# Fitting a two-helix minibinder to STIM1

A helical protein surface that mixes aromatic and aliphatic side chains with charged ones poses a chemical problem: a binder must cover the greasy parts without stranding polar groups away from water. The site considered here, on human stromal interaction molecule 1 (STIM1), is such a surface.

Target sequence: PEALQKWLQLTHEVEVQYYNIKKQNAEKQLMVAKEGAEKIKKKRNTLFGTFHVAHSSSLDDVDHKILTAKQALSEATAALRERLHRWQQIEILTGFQIVNN

Starting binder, 74 residues: DEREEEERERRDAEIFAEIIAFLKAIQRKMQKELDKEMKKAKKNKGDDNEEEGSRLKKLSKKLKRAQSIAGEII

A model of the two together, with the target as the first chain:
Amino acid sequence: PEALQKWLQLTHEVEVQYYNIKKQNAEKQLMVAKEGAEKIKKKRNTLFGTFHVAHSSSLDDVDHKILTAKQALSEATAALRERLHRWQQIEILTGFQIVNN
Amino acid sequence: DEREEEERERRDAEIFAEIIAFLKAIQRKMQKELDKEMKKAKKNKGDDNEEEGSRLKKLSKKLKRAQSIAGEII
């Protein structure tokens, strides 16, 4: 019984911390991608506007990275919420204290 | 009431089996994900990536401790 509770507690802690790391990484990815896009837009405006296809290709790549980062952040946030609900259900079923808020 | 006692024991056994299966599935998924992320952190050397790698390594050690406890139960 106590060993099972410890197993549950440790596994829960690992899962929450893992998804928090993923969320933080996605937030950092998004910030970097947004900053990069702003720098490219400023350079193009300084160089007399947009007239190079190669530069358009670079902006498309950065836009894709922004979308990917947003998707990763949304997935990590949803996973954290879903897993917390599941762990709370396990607490009810077992009567063990698992979630350490 | 021996029938009710037996049904209660069966239900308790089913709940424990479900919890064990749940834990095993999470441990397998978490171990795979942690190994993958640790490899990525190693490839992307930098201050932020090195700190992330250290956090991931600590999580992997904690997960392995949880797996050791599982061996005592199973």

The binder's first helix lies against target residues including Leu8, Thr11, Tyr18 and Trp87. Its second runs from target Lys28 down to Ala3, and both touch target Trp7. All structures and changes in binding described here come from computational prediction, with none measured at the bench. Each design mutates the baseline, meaning the best binder so far.

## Around target Tyr18 and Ile21

The first design combines p.Leu34Phe and p.Arg55Ser, and predicted binding is essentially unchanged. On the first helix, Phe34 keeps leucine's contact with target Tyr18 and also reaches Val14. On the second, Ser55 gives up arginine's hydrogen bond to target Gln24 and most of its packing against Ile21. A gain may offset a loss, or neither may matter. Neither mutation is kept.

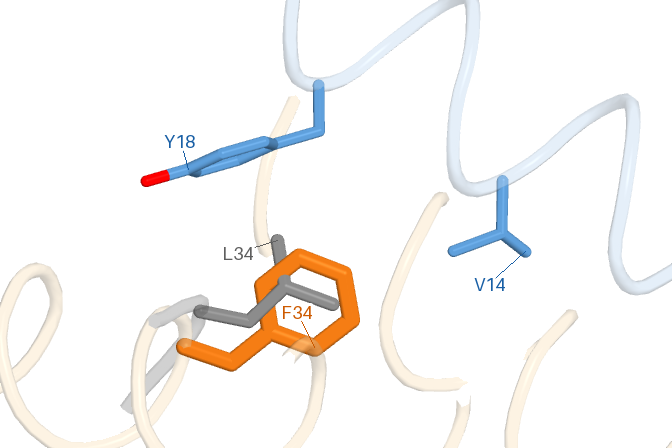
Position 34 in p.Leu34Phe, with the old side chain gray, the new one orange, and target Val14 and Tyr18 blue. Here and below, any dashes link polar atoms that lie close in one sampled model; some don't hold up in repeat predictions, and the text doesn't count them.

## The patch around target Ile90

The mutation p.Ile19Leu is predicted to destabilize the complex. Ile19, on the first helix, rests against target Leu8 and Thr94, whereas the leucine variant cannot be placed reliably. Since the two side chains are isomers, the position seems sensitive to where the chain branches.

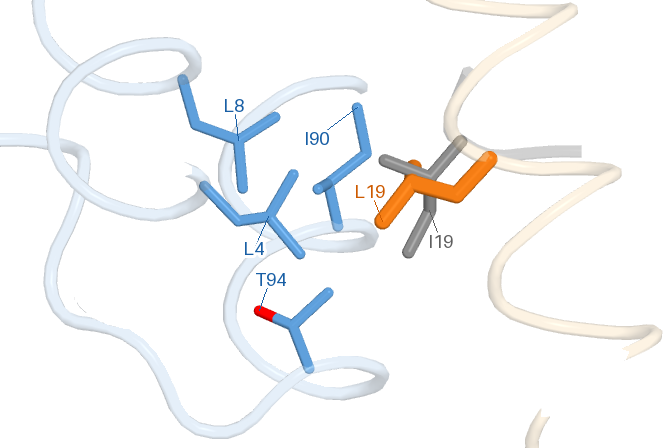
The p.Ile19Leu mutation beside target Leu4, Leu8, Ile90 and Thr94.

One turn along, p.Phe22Arg gives a far poorer predicted binder. The phenyl ring lies against target Arg86, Trp87 and Ile90. There is no trustworthy model of the replacement, but it plausibly sacrifices aromatic packing while bringing a positive charge close to target Arg86.

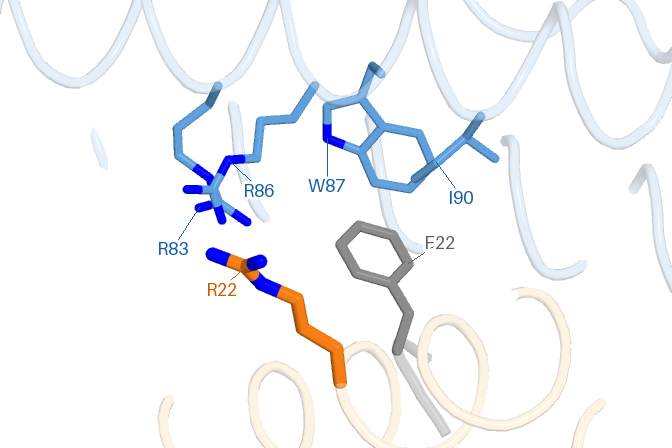
Target Arg83, Arg86, Trp87 and Ile90 around p.Phe22Arg.

## Along the target helix from Ala3 to Tyr19

With p.Lys62His, the complex is predicted to be less stable. Lys62, on the second helix, does two jobs: its hydrocarbon stem covers target Leu10 and Val14, and its charged tip pairs with Glu13. Histidine's placement is uncertain, but a short, mostly neutral side chain would probably struggle to do both.

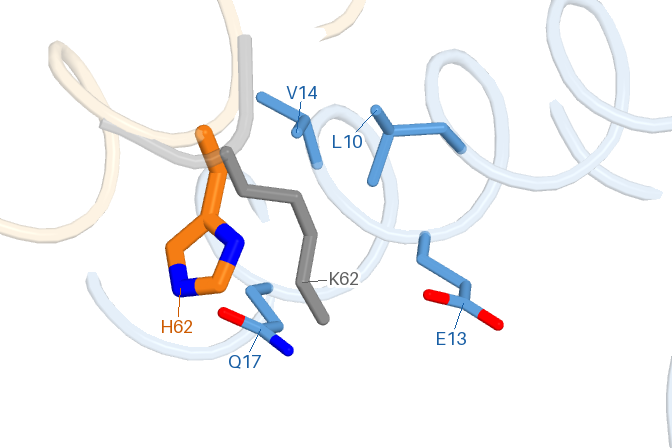
The p.Lys62His mutation with target Leu10, Glu13, Val14 and Gln17.

Further along that helix, p.Ile69Leu yields a poorer predicted binder. Isoleucine fits against target Ala3, Lys6 and Trp7. Leucine offers the same hydrophobic bulk in another shape, so fit is the likely issue, although no dependable structure confirms this.

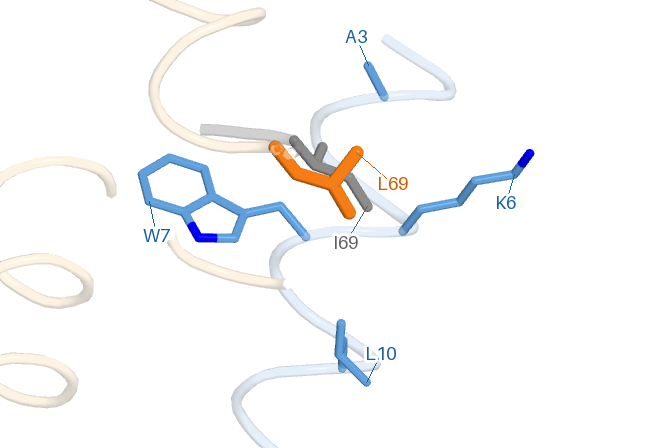
Target Ala3, Lys6, Trp7 and Leu10 near p.Ile69Leu.

Introducing p.Glu37Ile is predicted to destabilize the complex. Glu37, on the first helix, only grazes target Tyr18, and the variant has no well-defined binding arrangement. The contacts leave this result unexplained.

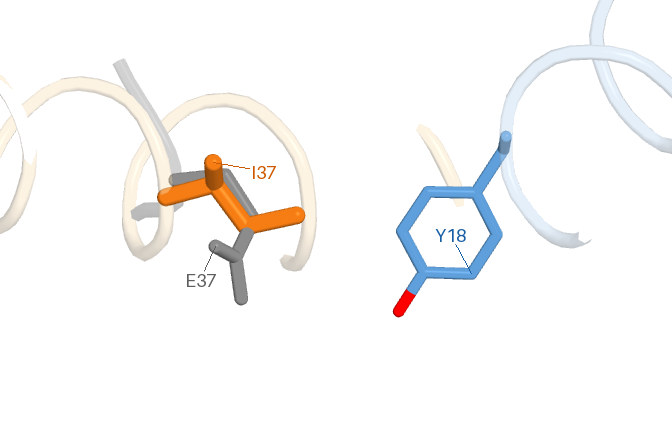
The p.Glu37Ile mutation next to target Tyr18.

The design carrying p.Met30Lys is a poorer predicted binder. Met30, on the first helix, nestles against target Glu15 and Tyr18. Lysine could in principle pair with that glutamate, but the prediction offers no reliable geometry. The cost of taking a charge out of water may outweigh any such attraction.

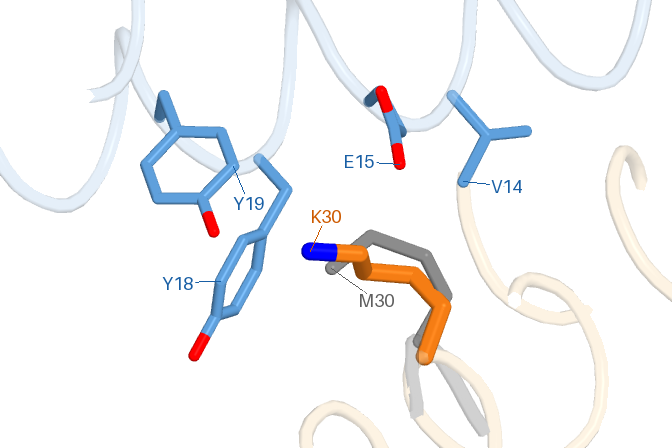
Target Val14, Glu15, Tyr18 and Tyr19 around p.Met30Lys.

At the end of the second helix, p.Ile73Thr is predicted to destabilize the complex. Isoleucine covers target Ala3, Leu4 and Trp7, while threonine's position is unresolved. Threonine keeps the branch at the beta carbon but is smaller and carries a hydroxyl, which probably suits this nonpolar patch poorly.

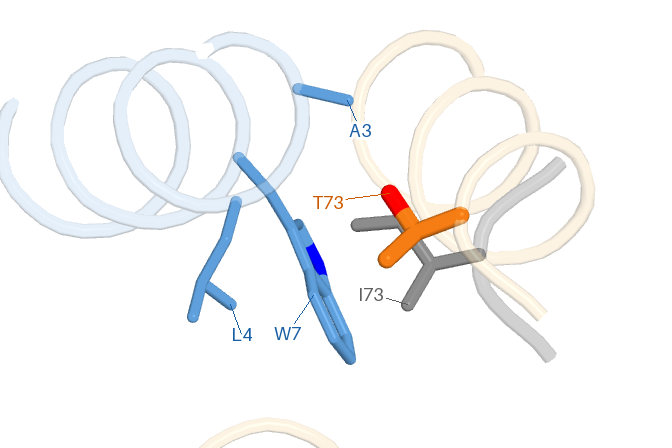
The p.Ile73Thr mutation beside target Ala3, Leu4 and Trp7.

Back on the first helix, p.Glu37Gln leaves predicted stability about the same. Glutamine settles against target Tyr18, which glutamate only brushes, to no evident benefit. Taken with the isoleucine result, this suggests that position 37 prefers a flexible, polar, helix-friendly residue but does not need a charge. The starting binder remains the baseline.

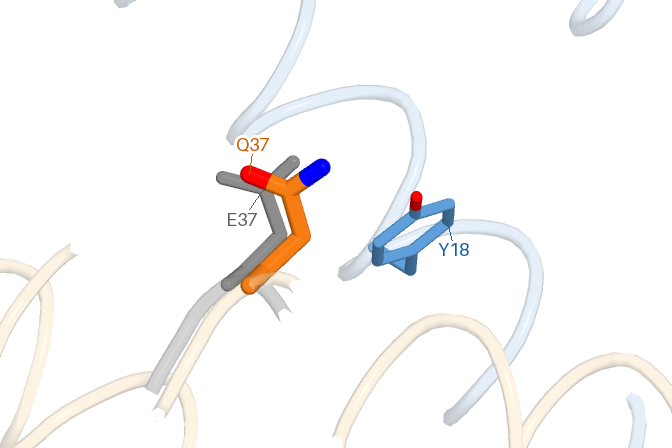
Target Tyr18 alongside p.Glu37Gln.

## The rim at target Asn25

Shortening a second-helix side chain through p.Glu52Asp makes no clear difference to predicted binding. Glutamate forms a hydrogen bond with target Asn25, which aspartate, one methylene shorter, scarcely reaches. That bond appears dispensable, perhaps because water can substitute for it. The baseline stays.

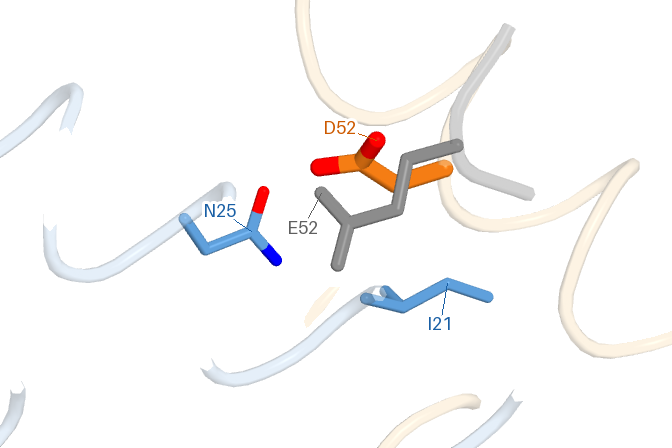
The p.Glu52Asp mutation with target Ile21 and Asn25.

At the same position, p.Glu52Leu is predicted to stabilize the complex and joins the baseline. The hydrogen bond to target Asn25 gives way to faint contacts with Ile21 and Asn25, which hardly account for the gain. Aspartate also loses the bond, without benefit, so removing the negative charge or adding a helix-favoring nonpolar residue may be what helps.

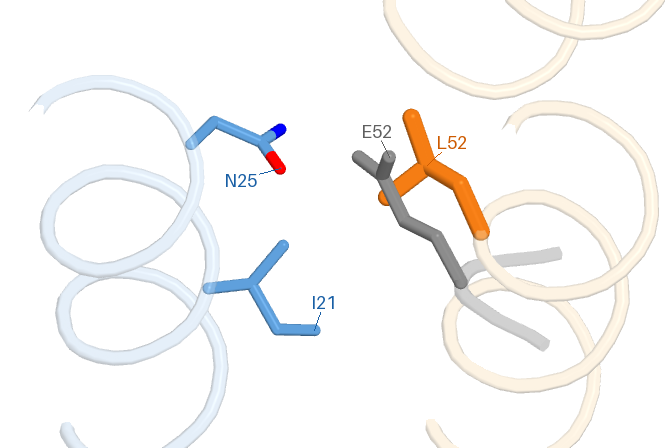
Target Ile21 and Asn25 beside p.Glu52Leu.

## Around target Trp7 and Tyr18

On the first helix, p.Ile20Thr produces a better predicted binder and is carried forward with Leu52. Isoleucine leans on target Trp7, while threonine only skims it in this model. Elsewhere, binder Glu18 gains a salt bridge to target Arg86, and binder Ile19 and Ile26 pick up contacts with target Leu8 and Glu15, respectively. A smaller side chain may let the whole helix seat more comfortably.

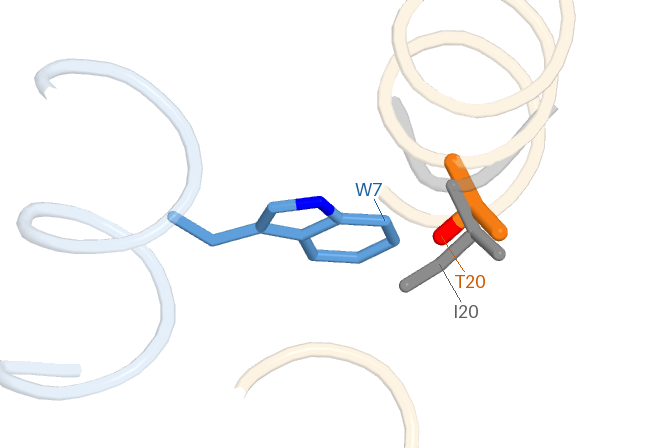
The p.Ile20Thr mutation next to target Trp7.

Together, p.Leu34Ile and p.Ile73Val are predicted to stabilize the complex, and both enter the baseline. Ile34 rests against target Tyr18, with which Leu34 has little contact in the preceding baseline, and binder Met30 now reaches target Tyr19. Val73 retains isoleucine's contacts with target Ala3, Leu4 and Trp7. Neither mutation can be credited alone. Still, valine is about the size of threonine, which hints that the trouble with Thr73 is polarity.

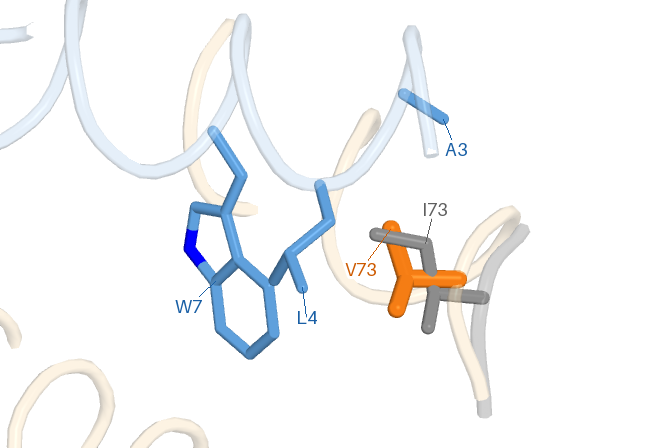
Target Ala3, Leu4 and Trp7 around p.Ile73Val.

On the second helix, p.Ala66Val is predicted to destabilize the complex severely. Valine keeps alanine's contact with target Leu10 and adds a backbone hydrogen bond to target Trp7. However, binder Ile15 and Ile19 lose target Leu93, binder Phe22 loses target Trp87, and binder Lys29 approaches the similarly charged target Arg83. The extra bulk seems to lever the binder out of position, at a cost that a few new contacts cannot repay.

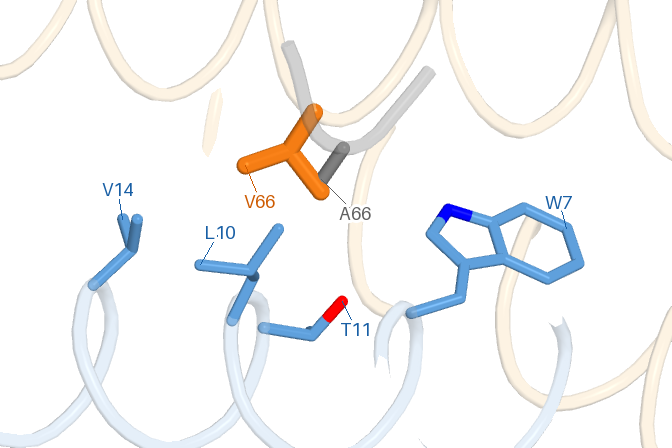
The p.Ala66Val mutation among target Trp7, Leu10, Thr11 and Val14.

Predicted binding holds roughly steady with p.Glu33Ala, on the first helix. Alanine still touches target Tyr18 but cannot make glutamate's hydrogen bond to it. Binder Met30, Ile34 and Ala66 also lose contact with target Tyr19, Tyr18 and Leu10, respectively. These interactions apparently contribute little on balance, and the baseline keeps Glu33.

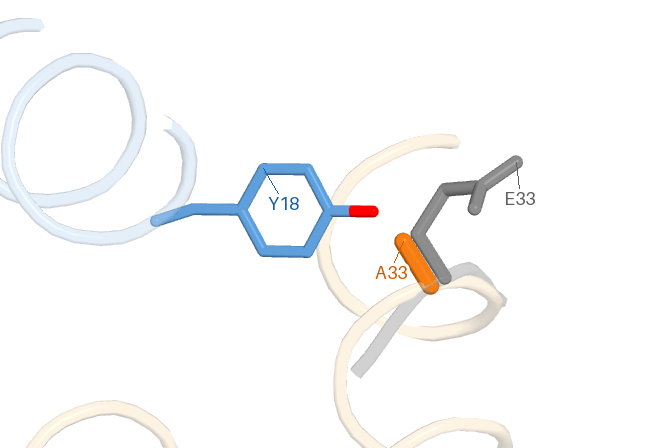
Target Tyr18 beside p.Glu33Ala.

The design with p.Gln27Asn is a much poorer predicted binder. Gln27, on the first helix, lies against target Trp7 and hydrogen-bonds to Thr11. The shorter asparagine bonds to both but forfeits the packing. Despite some new contacts elsewhere, binder Met30 loses target Val14 and Tyr19, and binder Lys29 again nears target Arg83. Satisfying the shorter amide may pull the helix out of alignment, and Gln27 is retained.

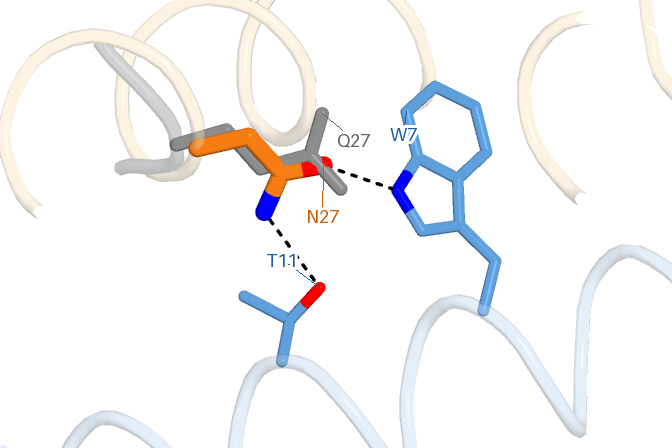
The p.Gln27Asn mutation with target Trp7 and Thr11.

## The edge at target Lys28

Near the start of the second helix, p.Asp48Asn is about neutral for predicted stability. Aspartate's salt bridge with target Lys28 is exchanged for hydrogen bonds to target Asn25 and Lys28, plus packing against the lysine. The trade looks even, and Asp48 stays.

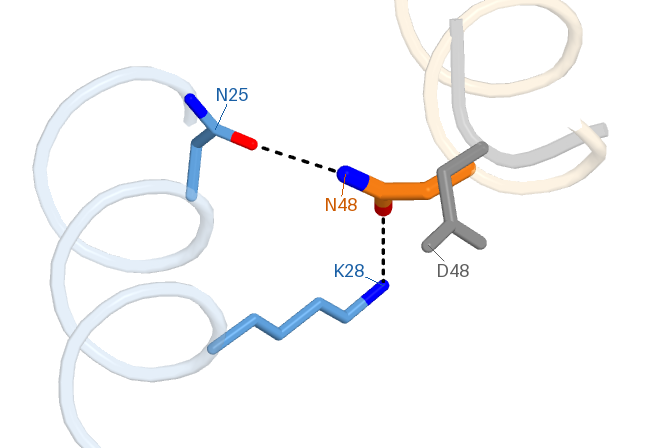
Target Asn25 and Lys28 near p.Asp48Asn.

## The whole interface

The best design carries p.Ile20Thr, p.Leu34Ile, p.Glu52Leu and p.Ile73Val. It is a far better predicted binder than the starting sequence, and its interface is modelled with confidence.

Final sequence: DEREEEERERRDAEIFAEITAFLKAIQRKMQKEIDKEMKKAKKNKGDDNEELGSRLKKLSKKLKRAQSIAGEVI

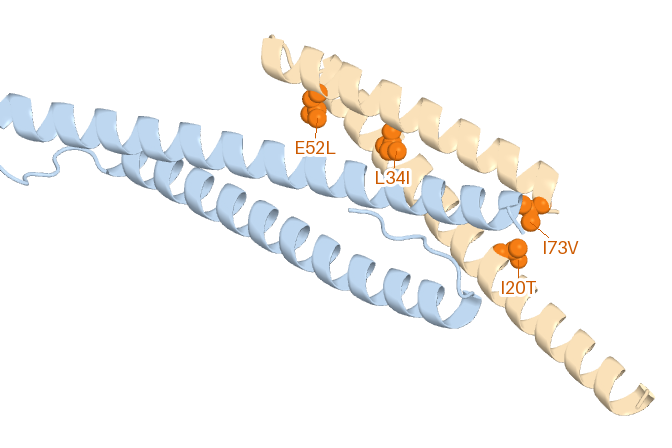
The final complex, with the target pale blue, the binder pale orange, and side chains that differ from the start as orange spheres.

The predictions favor a closely fitted nonpolar core. On the binder's first helix, Ile19, Phe22 and Met30 appear to supply the necessary branching, aromatic surface and uncharged reach, alongside the unmutated Leu23 and Ile26. On the second, the preference is for isoleucine at 69 and a nonpolar residue such as valine at 73, both against target Trp7. Long polar side chains that pack as well as bond, namely binder Gln27 and Lys62, are worth keeping.

Smaller residues are favored at binder positions 20 and 66, threonine and alanine respectively, and leucine is preferred to an acid at 52. Isoleucine at 34 is supported only in combination with Val73, while positions 33, 37 and 48 tolerate some change. The predictions argue against charge at 22 or 30, leucine at 19 or 69, isoleucine at 37, and any new hydrogen bond that comes at the expense of packing across the wider interface.